Designing a minibinder against a DUF5071 domain

How does a small protein hold on to a surface that is greasy in some places and charged in others? That was the problem posed by this site on a DUF5071 domain-containing protein from Alphaproteobacteria. Exposed leucines and a tryptophan lay among acidic and basic side chains, and covering the former meant living next to the latter. Every structure and every effect on binding that you will meet here was computed by a predictive model, and none was measured.

The target sequence: MTQEAVSRLCRIVPVLSDQLGPAQLDAAVRLLDALVHPLSSDDIRALMRLLPREGDLAHGLNWTILHAIEASPDWPLWDTLEDRESERVRIFLVRLANDGCHPPWERGEG

The starting binder, 72 residues long: MSAFEEHRERFLREFIRLAERFLAAHGLSLEGVEPDDDEDLLEDMRVYVGFPGSPEELRERVRAAKAFRAAQ

Computed backbone of the complex, before any changes:
């Protein structure tokens, strides 16, 4: 079950991209500011579906979403990060690597 | 100021903080960066910052950061 702010955000937009109009952007920011932290795993999965698969800053909203996800004690959710062809996934993996966190499929023998 | 405009300003300031930290480690400042010419440096910045946007969006953000600092 996802929190109300996440559910409302998903209803406003199918994806957070730079194509959103000013009213949608304002509403999205208000909902992101209303998030209850820490995010649950269900919240994280829902928010990740709003991120474009290719790189898109969405005027900085996707930056804010990255930080909200990364603040959760449930993060990282490695099963969400298996598709390395997705630029969104690659960005998360780079950020995790910068913090010394590596996926289990890369931490094997060594 | 709208919620979006406030968010955009917060984002620019946070981006500047990280970008300047990266550049200082390379002995550089925002003034010395040419976003249209310094492709390898900007790709390294994109990785360091964990920037979720495209290379074109990063260039736009660096231009905005340079303009912000020039107005200081």
């Amino acid at each position: 079950m996802t929190q109300e702010a996440v559910s409302r955000l998903c209803r406003i937009v199918p994806v957070l991209s730079d194509q959103l109009g000013p009213a949608q952007l304002d509403a999205a920011v208000r909902l992101l500011d209303a998030l209850v932290h820490p995010l649950s795993s269900d919240d994280i999965r829902a928010l990740m579906r709003l991120l474009p698969r290719e790189g898109d800053l969405a005027h900085g909203l996707n930056w804010t979403i990255l930080h909200a996800i990364e603040a959760s004690p449930d993060w990282p959710l490695w099963d969400t990060l298996e598709d390395r062809e997705s630029e969104r996934v690659r960005i998360f993996l780079v950020r995790l690597a910068n913090d010394g966190c590596h996926p289990p499929w890369e931490r094997g023998e060594g | 100021m709208s919620a979006f405009e406030e968010h955009r300003e917060r984002f620019l300031r946070e981006f500047i903080r990280l970008a300047e930290r990266f550049l200082a480690a390379h002995g550089l400042s925002l003034e010395g960066v040419e976003p249209d010419d310094d492709e390898d440096l900007l790709e390294d910045m994109r990785v360091y910052v964990g920037f979720p946007g495209s290379p074109e969006e990063l260039r736009e953000r660096v231009r905005a950061a340079k303009a912000f600092r020039a107005a200081q």

At the outset, the binder's first helix lay across the target's Leu25, Val29, Leu57 and Trp63. Its second helix made backbone hydrogen bonds to the target's Arg95 and Asn98, and the following loop and third helix met the target around Asp56 and Leu57. Each variant put one mutation into the best design so far and was compared with that design.

1. The F51Q variant showed poorer predicted binding. The binder's Phe51, in the loop after the second helix, had packed against the target's Leu57. With glutamine there, the model could not place the binder with confidence. A polar amide was probably a poor substitute for an aromatic ring against a leucine.

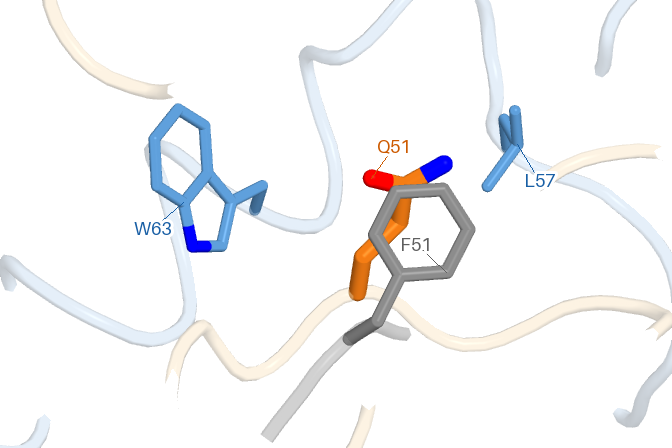
F51Q near the target's Leu57 and Trp63, with the old side chain in gray, the new one in orange and target residues in blue. Here and below, any dashes link polar atoms that lie close in one sampled model; the text counts only contacts that most of the models share.

2. What the S2K variant did to predicted binding, relative to the best design so far, was reduce it. Ser2, at the start of the binder's first helix, had only grazed the target's Asp26. You might expect a lysine to pair with that acid, but no reliable complex emerged, and so faint an original contact does not explain the loss.

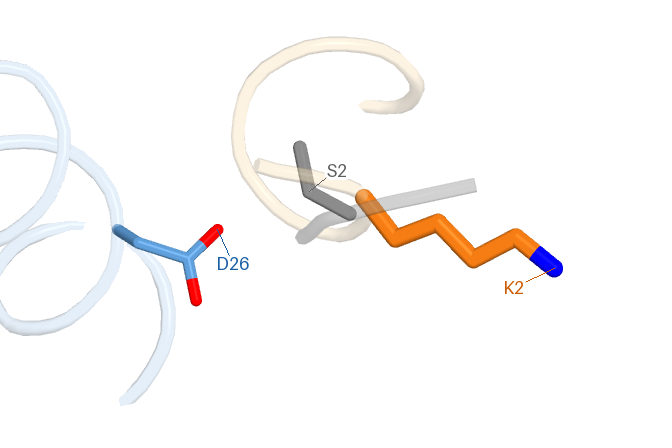
S2K beside the target's Asp26.

3. P52R in the binder, compared with the best design so far, produced far looser predicted binding. The binder's loop residue Pro52 had packed against the target's Leu57, Trp63, Leu66 and Ile91, while its backbone hydrogen-bonded to that of Asp56. With arginine, the docking became uncertain. A long, charged side chain presumably did not fit this largely hydrophobic niche.

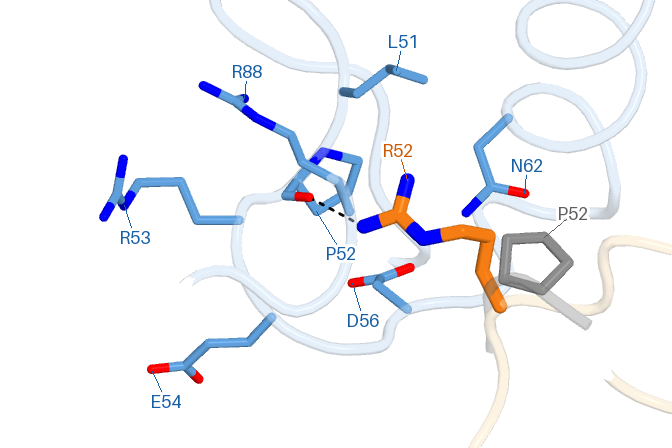
P52R with target residues including Glu54, Asp56, Asn62 and Arg88.

4. The G50P variant showed much poorer predicted binding. Gly50, at the start of the binder's loop, had made a backbone hydrogen bond to the target's Arg95, and the variant had no dependable bound structure. Glycine can adopt backbone angles that proline's ring forbids, so the mutation may have distorted the turn.

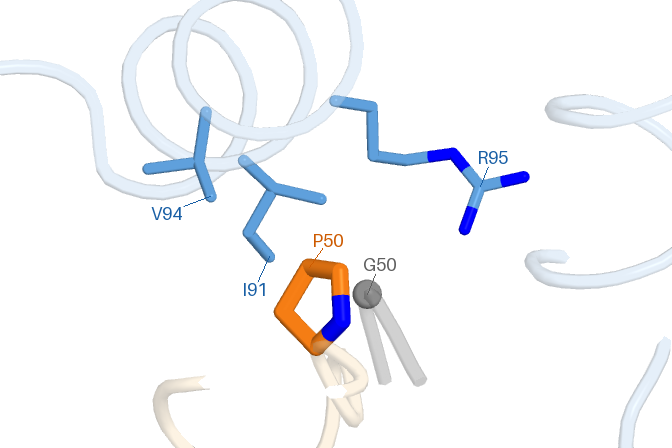
G50P near the target's Ile91, Val94 and Arg95.

5. What the E57S variant did to predicted binding was essentially nothing. Glu57, in the binder's third helix, had packed on the target's Asp56 and Leu57 and hydrogen-bonded to the Leu57 backbone, but its charge sat close to the like charges of Asp18 and Asp56. Serine kept only the Leu57 packing. Elsewhere, the binder's Phe11 reached the target's His59, and its Arg61 left Leu57. Relief from repulsion may have offset the lost contacts. The starting design stayed in place.

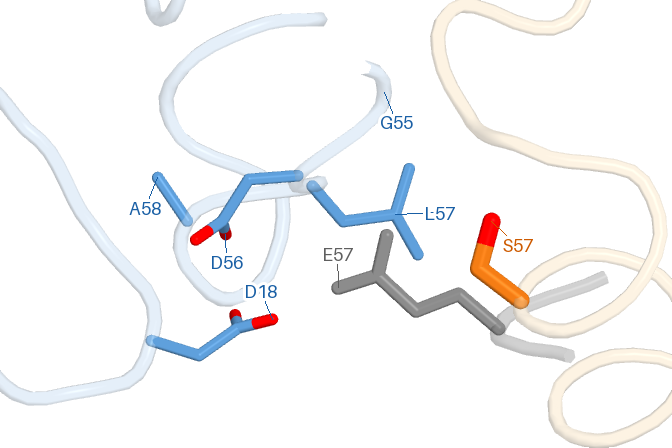
E57S with the target's Asp18, Asp56 and Leu57.

6. A3R in the binder produced looser predicted binding than the best design so far. Ala3, in the first helix, had rested against the target's Val29 and Arg30. The model found no convincing arrangement for the variant. Arginine's bulk may have been hard to accommodate, and its charge would have been unwelcome beside Arg30.

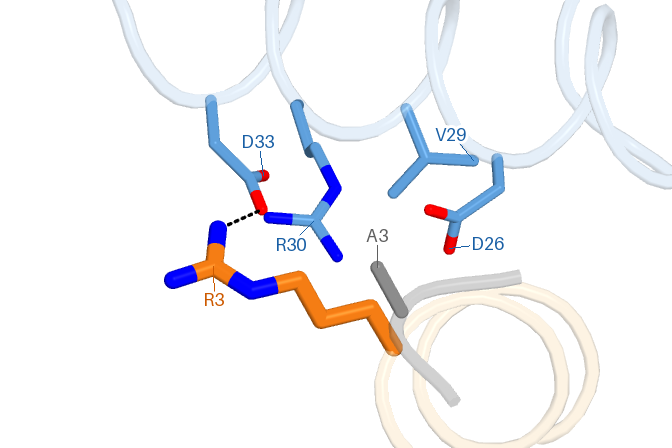
A3R facing the target's Asp26, Val29, Arg30 and Asp33.

7. The G53Q variant showed poorer predicted binding. The binder's Gly53 had only brushed the target's Gly55, Asp56 and Leu57, yet glutamine left the binder's placement in doubt. Those light contacts say little, though the loop may have needed glycine's flexibility or small size.

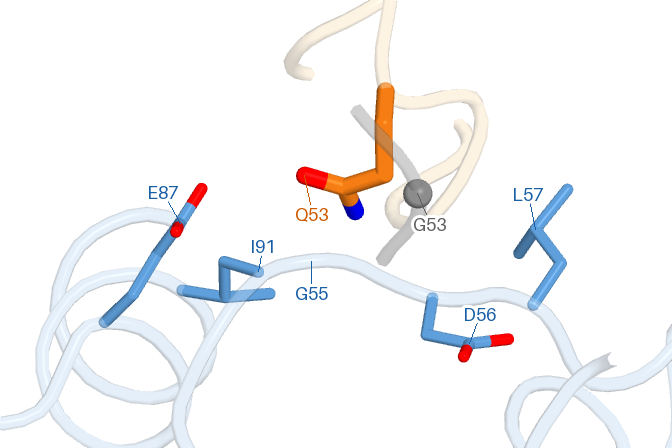
G53Q near the target's Gly55, Asp56 and Leu57.

8. What the P52K variant did to predicted binding was reduce it sharply. Lysine replaced the binder proline that had nestled among the target's Leu57, Trp63, Leu66 and Ile91, and no trustworthy complex was obtained. As with arginine, the likely difficulty was a long, charged chain in a snug, greasy spot.

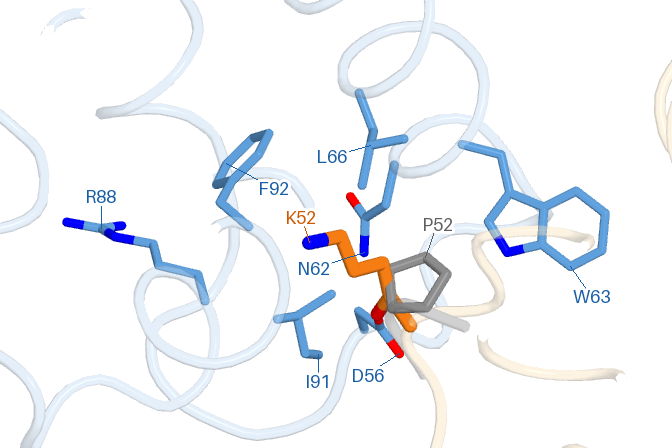
P52K with target residues including Asp56, Trp63, Leu66 and Ile91.

9. R46H in the binder, set against the best design so far, produced looser predicted binding. Arg46, in the second helix, had formed a salt bridge with the target's Glu87, although it also lay near the positive Arg90. The histidine variant could not be docked reliably. Being shorter and mostly neutral, histidine probably gave up the salt bridge, which seems to have outweighed the repulsion.

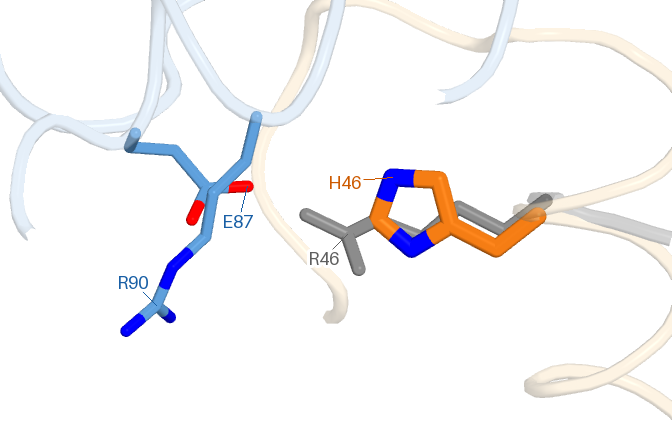
R46H beside the target's Glu87 and Arg90.

10. The F11Q variant showed poorer predicted binding. Phe11, in the binder's first helix, had covered the target's Leu57, Gly60 and Trp63, and with glutamine the binding mode was unresolved. As at position 51, a polar group apparently could not do the work of a flat hydrophobic ring.

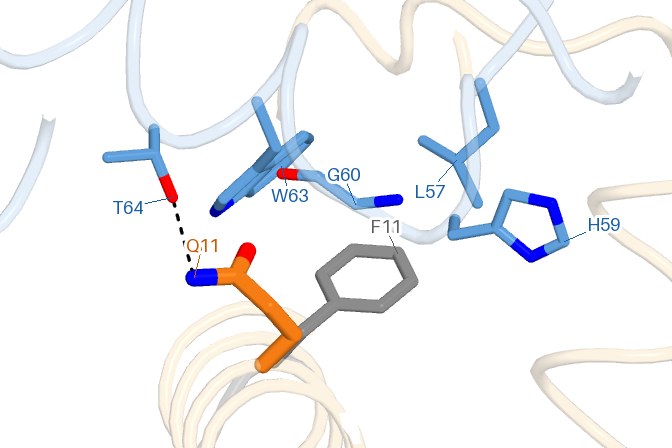
F11Q with target residues including Leu57, Gly60 and Trp63.

11. What the P52T variant did to predicted binding was leave it about the same. Threonine kept the backbone hydrogen bond to the target's Asp56 and the packing on Leu66, and it exchanged Leu57, Trp63 and Ile91 for Asn62. The binder's Val47 and Tyr48 gained backbone bonds to the target's Arg95, while its His7 switched from the target's Thr64 to the His59 backbone. So proline was not indispensable, and a compact, branched residue could apparently stand in. The mutation was not kept.

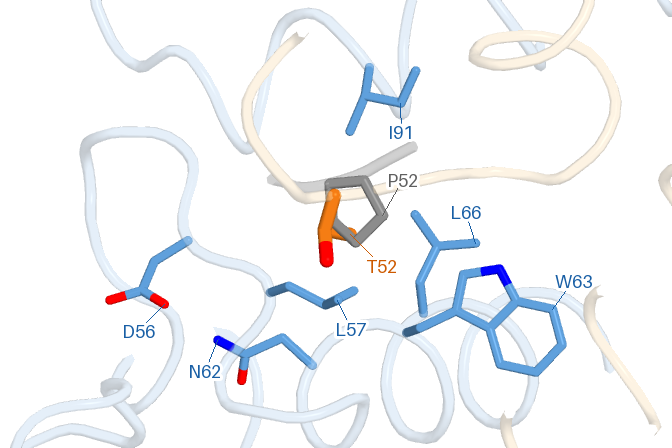
P52T with target residues including Asp56, Asn62 and Leu66.

12. F4L in the binder produced far tighter predicted binding than the best design so far. Phe4, in the first helix, had packed on the target's Leu25, Asp26, Val29 and His59, with a backbone hydrogen bond to Asp26. Leucine kept only Leu25 and His59. But notice what moved around it. The binder's His7 traded the target's Thr64 for the Gly60 backbone, and its Arg8 settled on His59. Its Val47 and Tyr48 both released the target's Asn98, with Val47 bonding to Arg95 instead. The smaller side chain may have let the whole binder seat better. F4L was carried forward.

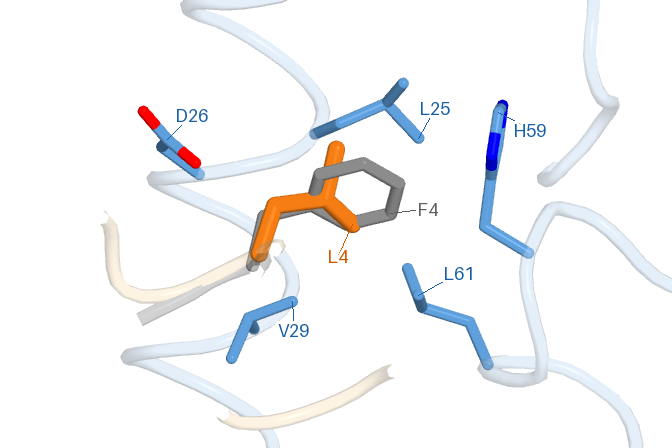
F4L with target residues including Leu25, Val29 and His59.

13. The P52S variant showed much poorer predicted binding than the F4L design. There, the binder's Pro52 had packed on the target's Leu57, Asn62 and Trp63 and kept its backbone bond to Asp56. Serine lost that bond and only skimmed the surface, and the binder's Glu57 and Arg61 stopped packing on the target's Leu57. Serine lacks threonine's methyl group and may have been too small to fill the niche, though the two were tried in different backgrounds.

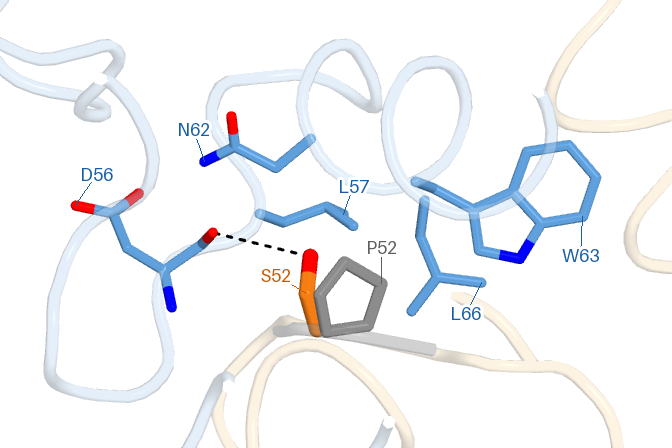
P52S with target residues including Asp56, Leu57, Asn62 and Trp63.

14. What the V49I variant did to predicted binding was reduce it greatly. Val49, at the end of the binder's second helix, had made backbone hydrogen bonds to the target's Trp63 and His67. Isoleucine instead packed on Trp63 and bonded through its backbone to Arg95. Meanwhile the binder's Val47 and Tyr48 lost their bonds to Arg95, and its Gly50 lost one to Trp63. One extra carbon seems to have displaced this stretch of backbone, at a cost that new packing did not repay.

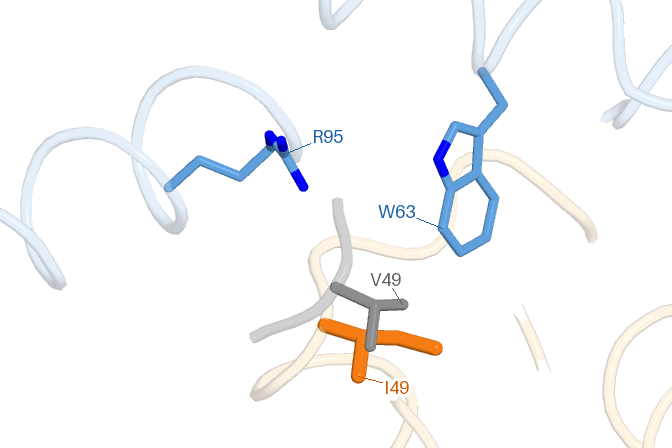
V49I beside the target's Trp63 and Arg95.

15. S54E in the binder, compared with the best design so far, produced tighter predicted binding. The loop residue Ser54 had scarcely reached the target's Gly55 and Asp56. Glutamate packed on Gly55, though it also came near the like charge of the target's own Glu54. Farther off, the binder's Glu14 gained a hydrogen bond to the target's Trp63, and its Phe15 and Val49 packed on that ring, while Val49 and Gly50 lost their backbone bonds to it. The benefit may have come from this closer wrapping of the tryptophan. S54E joined F4L.

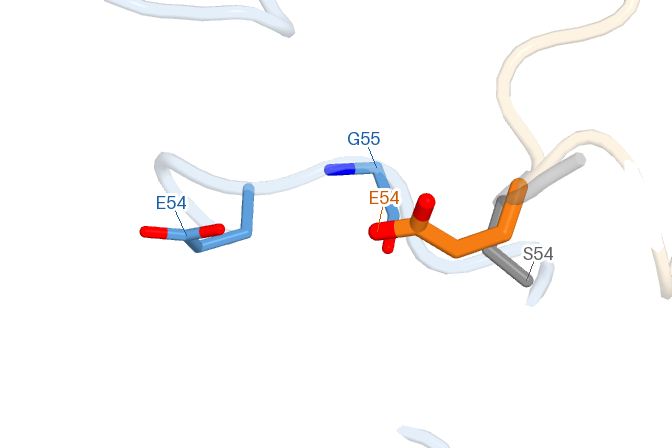
S54E near the target's Glu54 and Gly55.

16. The H7M variant showed much poorer predicted binding. His7, in the binder's first helix, had packed on the target's Val29, Gly60 and Leu61 and hydrogen-bonded to the Gly60 backbone. Methionine kept the packing and added His59, but lost the hydrogen bond. The binder's Glu14 also lost its bond to the target's Trp63, and its Val49 and Phe51 came off that ring. Histidine's polar anchor had probably helped to hold the helix in position.

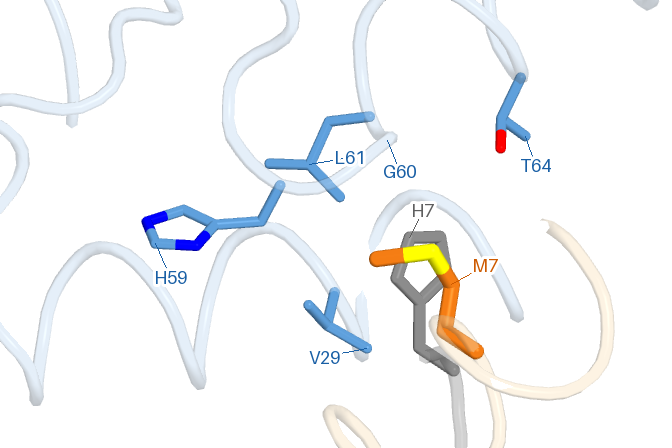
H7M with target residues including Val29, His59, Gly60 and Leu61.

17. What the A3L variant did to predicted binding was cut it substantially. Leucine packed on the target's Arg30, just as the binder's Ala3 had, so the local contact does not explain the result. The binder's Glu54 gained a hydrogen bond to the target's Gly55 backbone, but the same Trp63 contacts disappeared as with H7M. Taken with A3R, this suggests that a larger side chain here nudged the helix out of place.

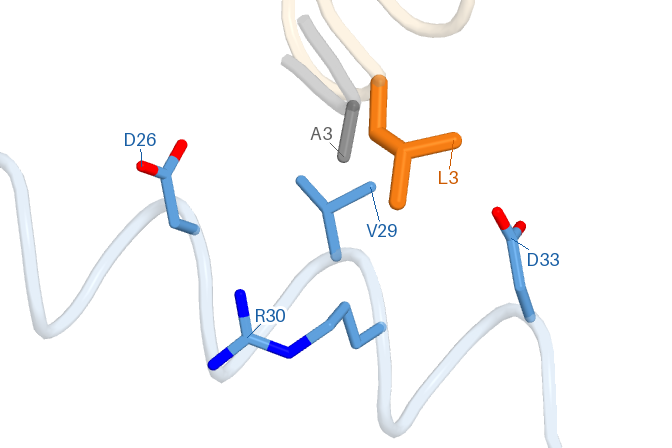
A3L facing the target's Asp26, Val29, Arg30 and Asp33.

18. R8L in the binder produced tighter predicted binding than the best design so far. Arg8, in the first helix, had packed on the target's His59 and hydrogen-bonded to it. Leucine made only glancing contact with that residue, and nothing else changed at the interface. The contacts do not account for the gain, although they suggest that the hydrogen bond was dispensable. R8L was kept.

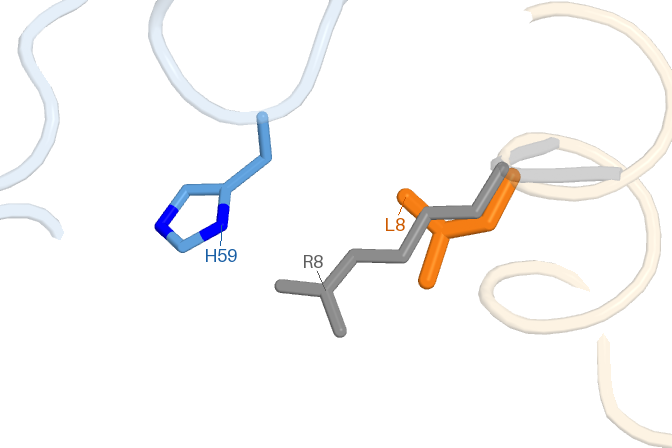
R8L beside the target's His59.

The best design overall was therefore F4L+S54E+R8L. It had a confidently modelled interface, and its predicted binding was far better than that of the starting design.

The final sequence: MSALEEHLERFLREFIRLAERFLAAHGLSLEGVEPDDDEDLLEDMRVYVGFPGEPEELRERVRAAKAFRAAQ

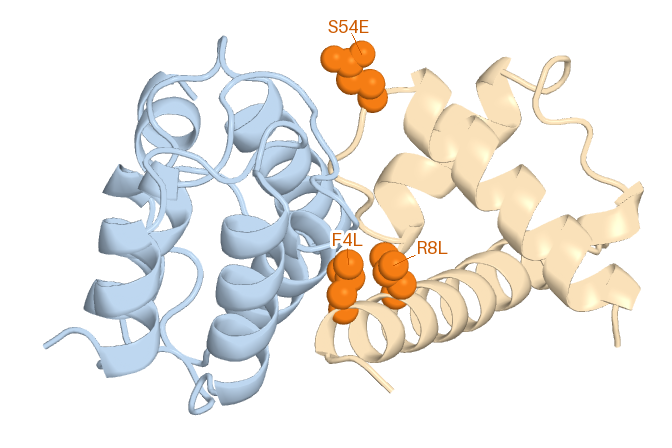
The whole final complex, with the target in pale blue, the binder in pale orange and the side chains that differ from the start as orange spheres.

So what does this target want? Above all, the predictions favored hydrophobic cover for its Leu57 and Trp63. The binder's Phe11, Phe51 and Pro52 touched both, and its Glu14, Phe15, Leu18 and Val49 gathered around the tryptophan. Position 52 favored a compact side chain able to pack, with proline preferred to serine, lysine or arginine, and threonine tolerated in the starting design.

Along the binder's first helix, the predictions favored a small alanine at 3, leucine at 4 against the target's Leu25, a hydrogen-bonding histidine at 7 and leucine at 8. In the second helix and loop, they favored arginine at 46 opposite the target's Glu87, valine at 49, glycines at 50 and 53, and glutamate at 54. The backbone of binder residues 47 to 49 bonded to the target's Arg95 and His67. Salt bridges from the binder's Arg10 to the target's Asp33, and from its Glu43 to Arg90, were also modelled but never probed by mutation.

The predictions argued against glutamine in place of the phenylalanines at 11 and 51, extra bulk at 3 or 49, proline at 50, and long positive side chains at 2, 3 or 52. They favored a well-seated binder, closely wrapped around the target's Trp63, over extra contacts for any single side chain.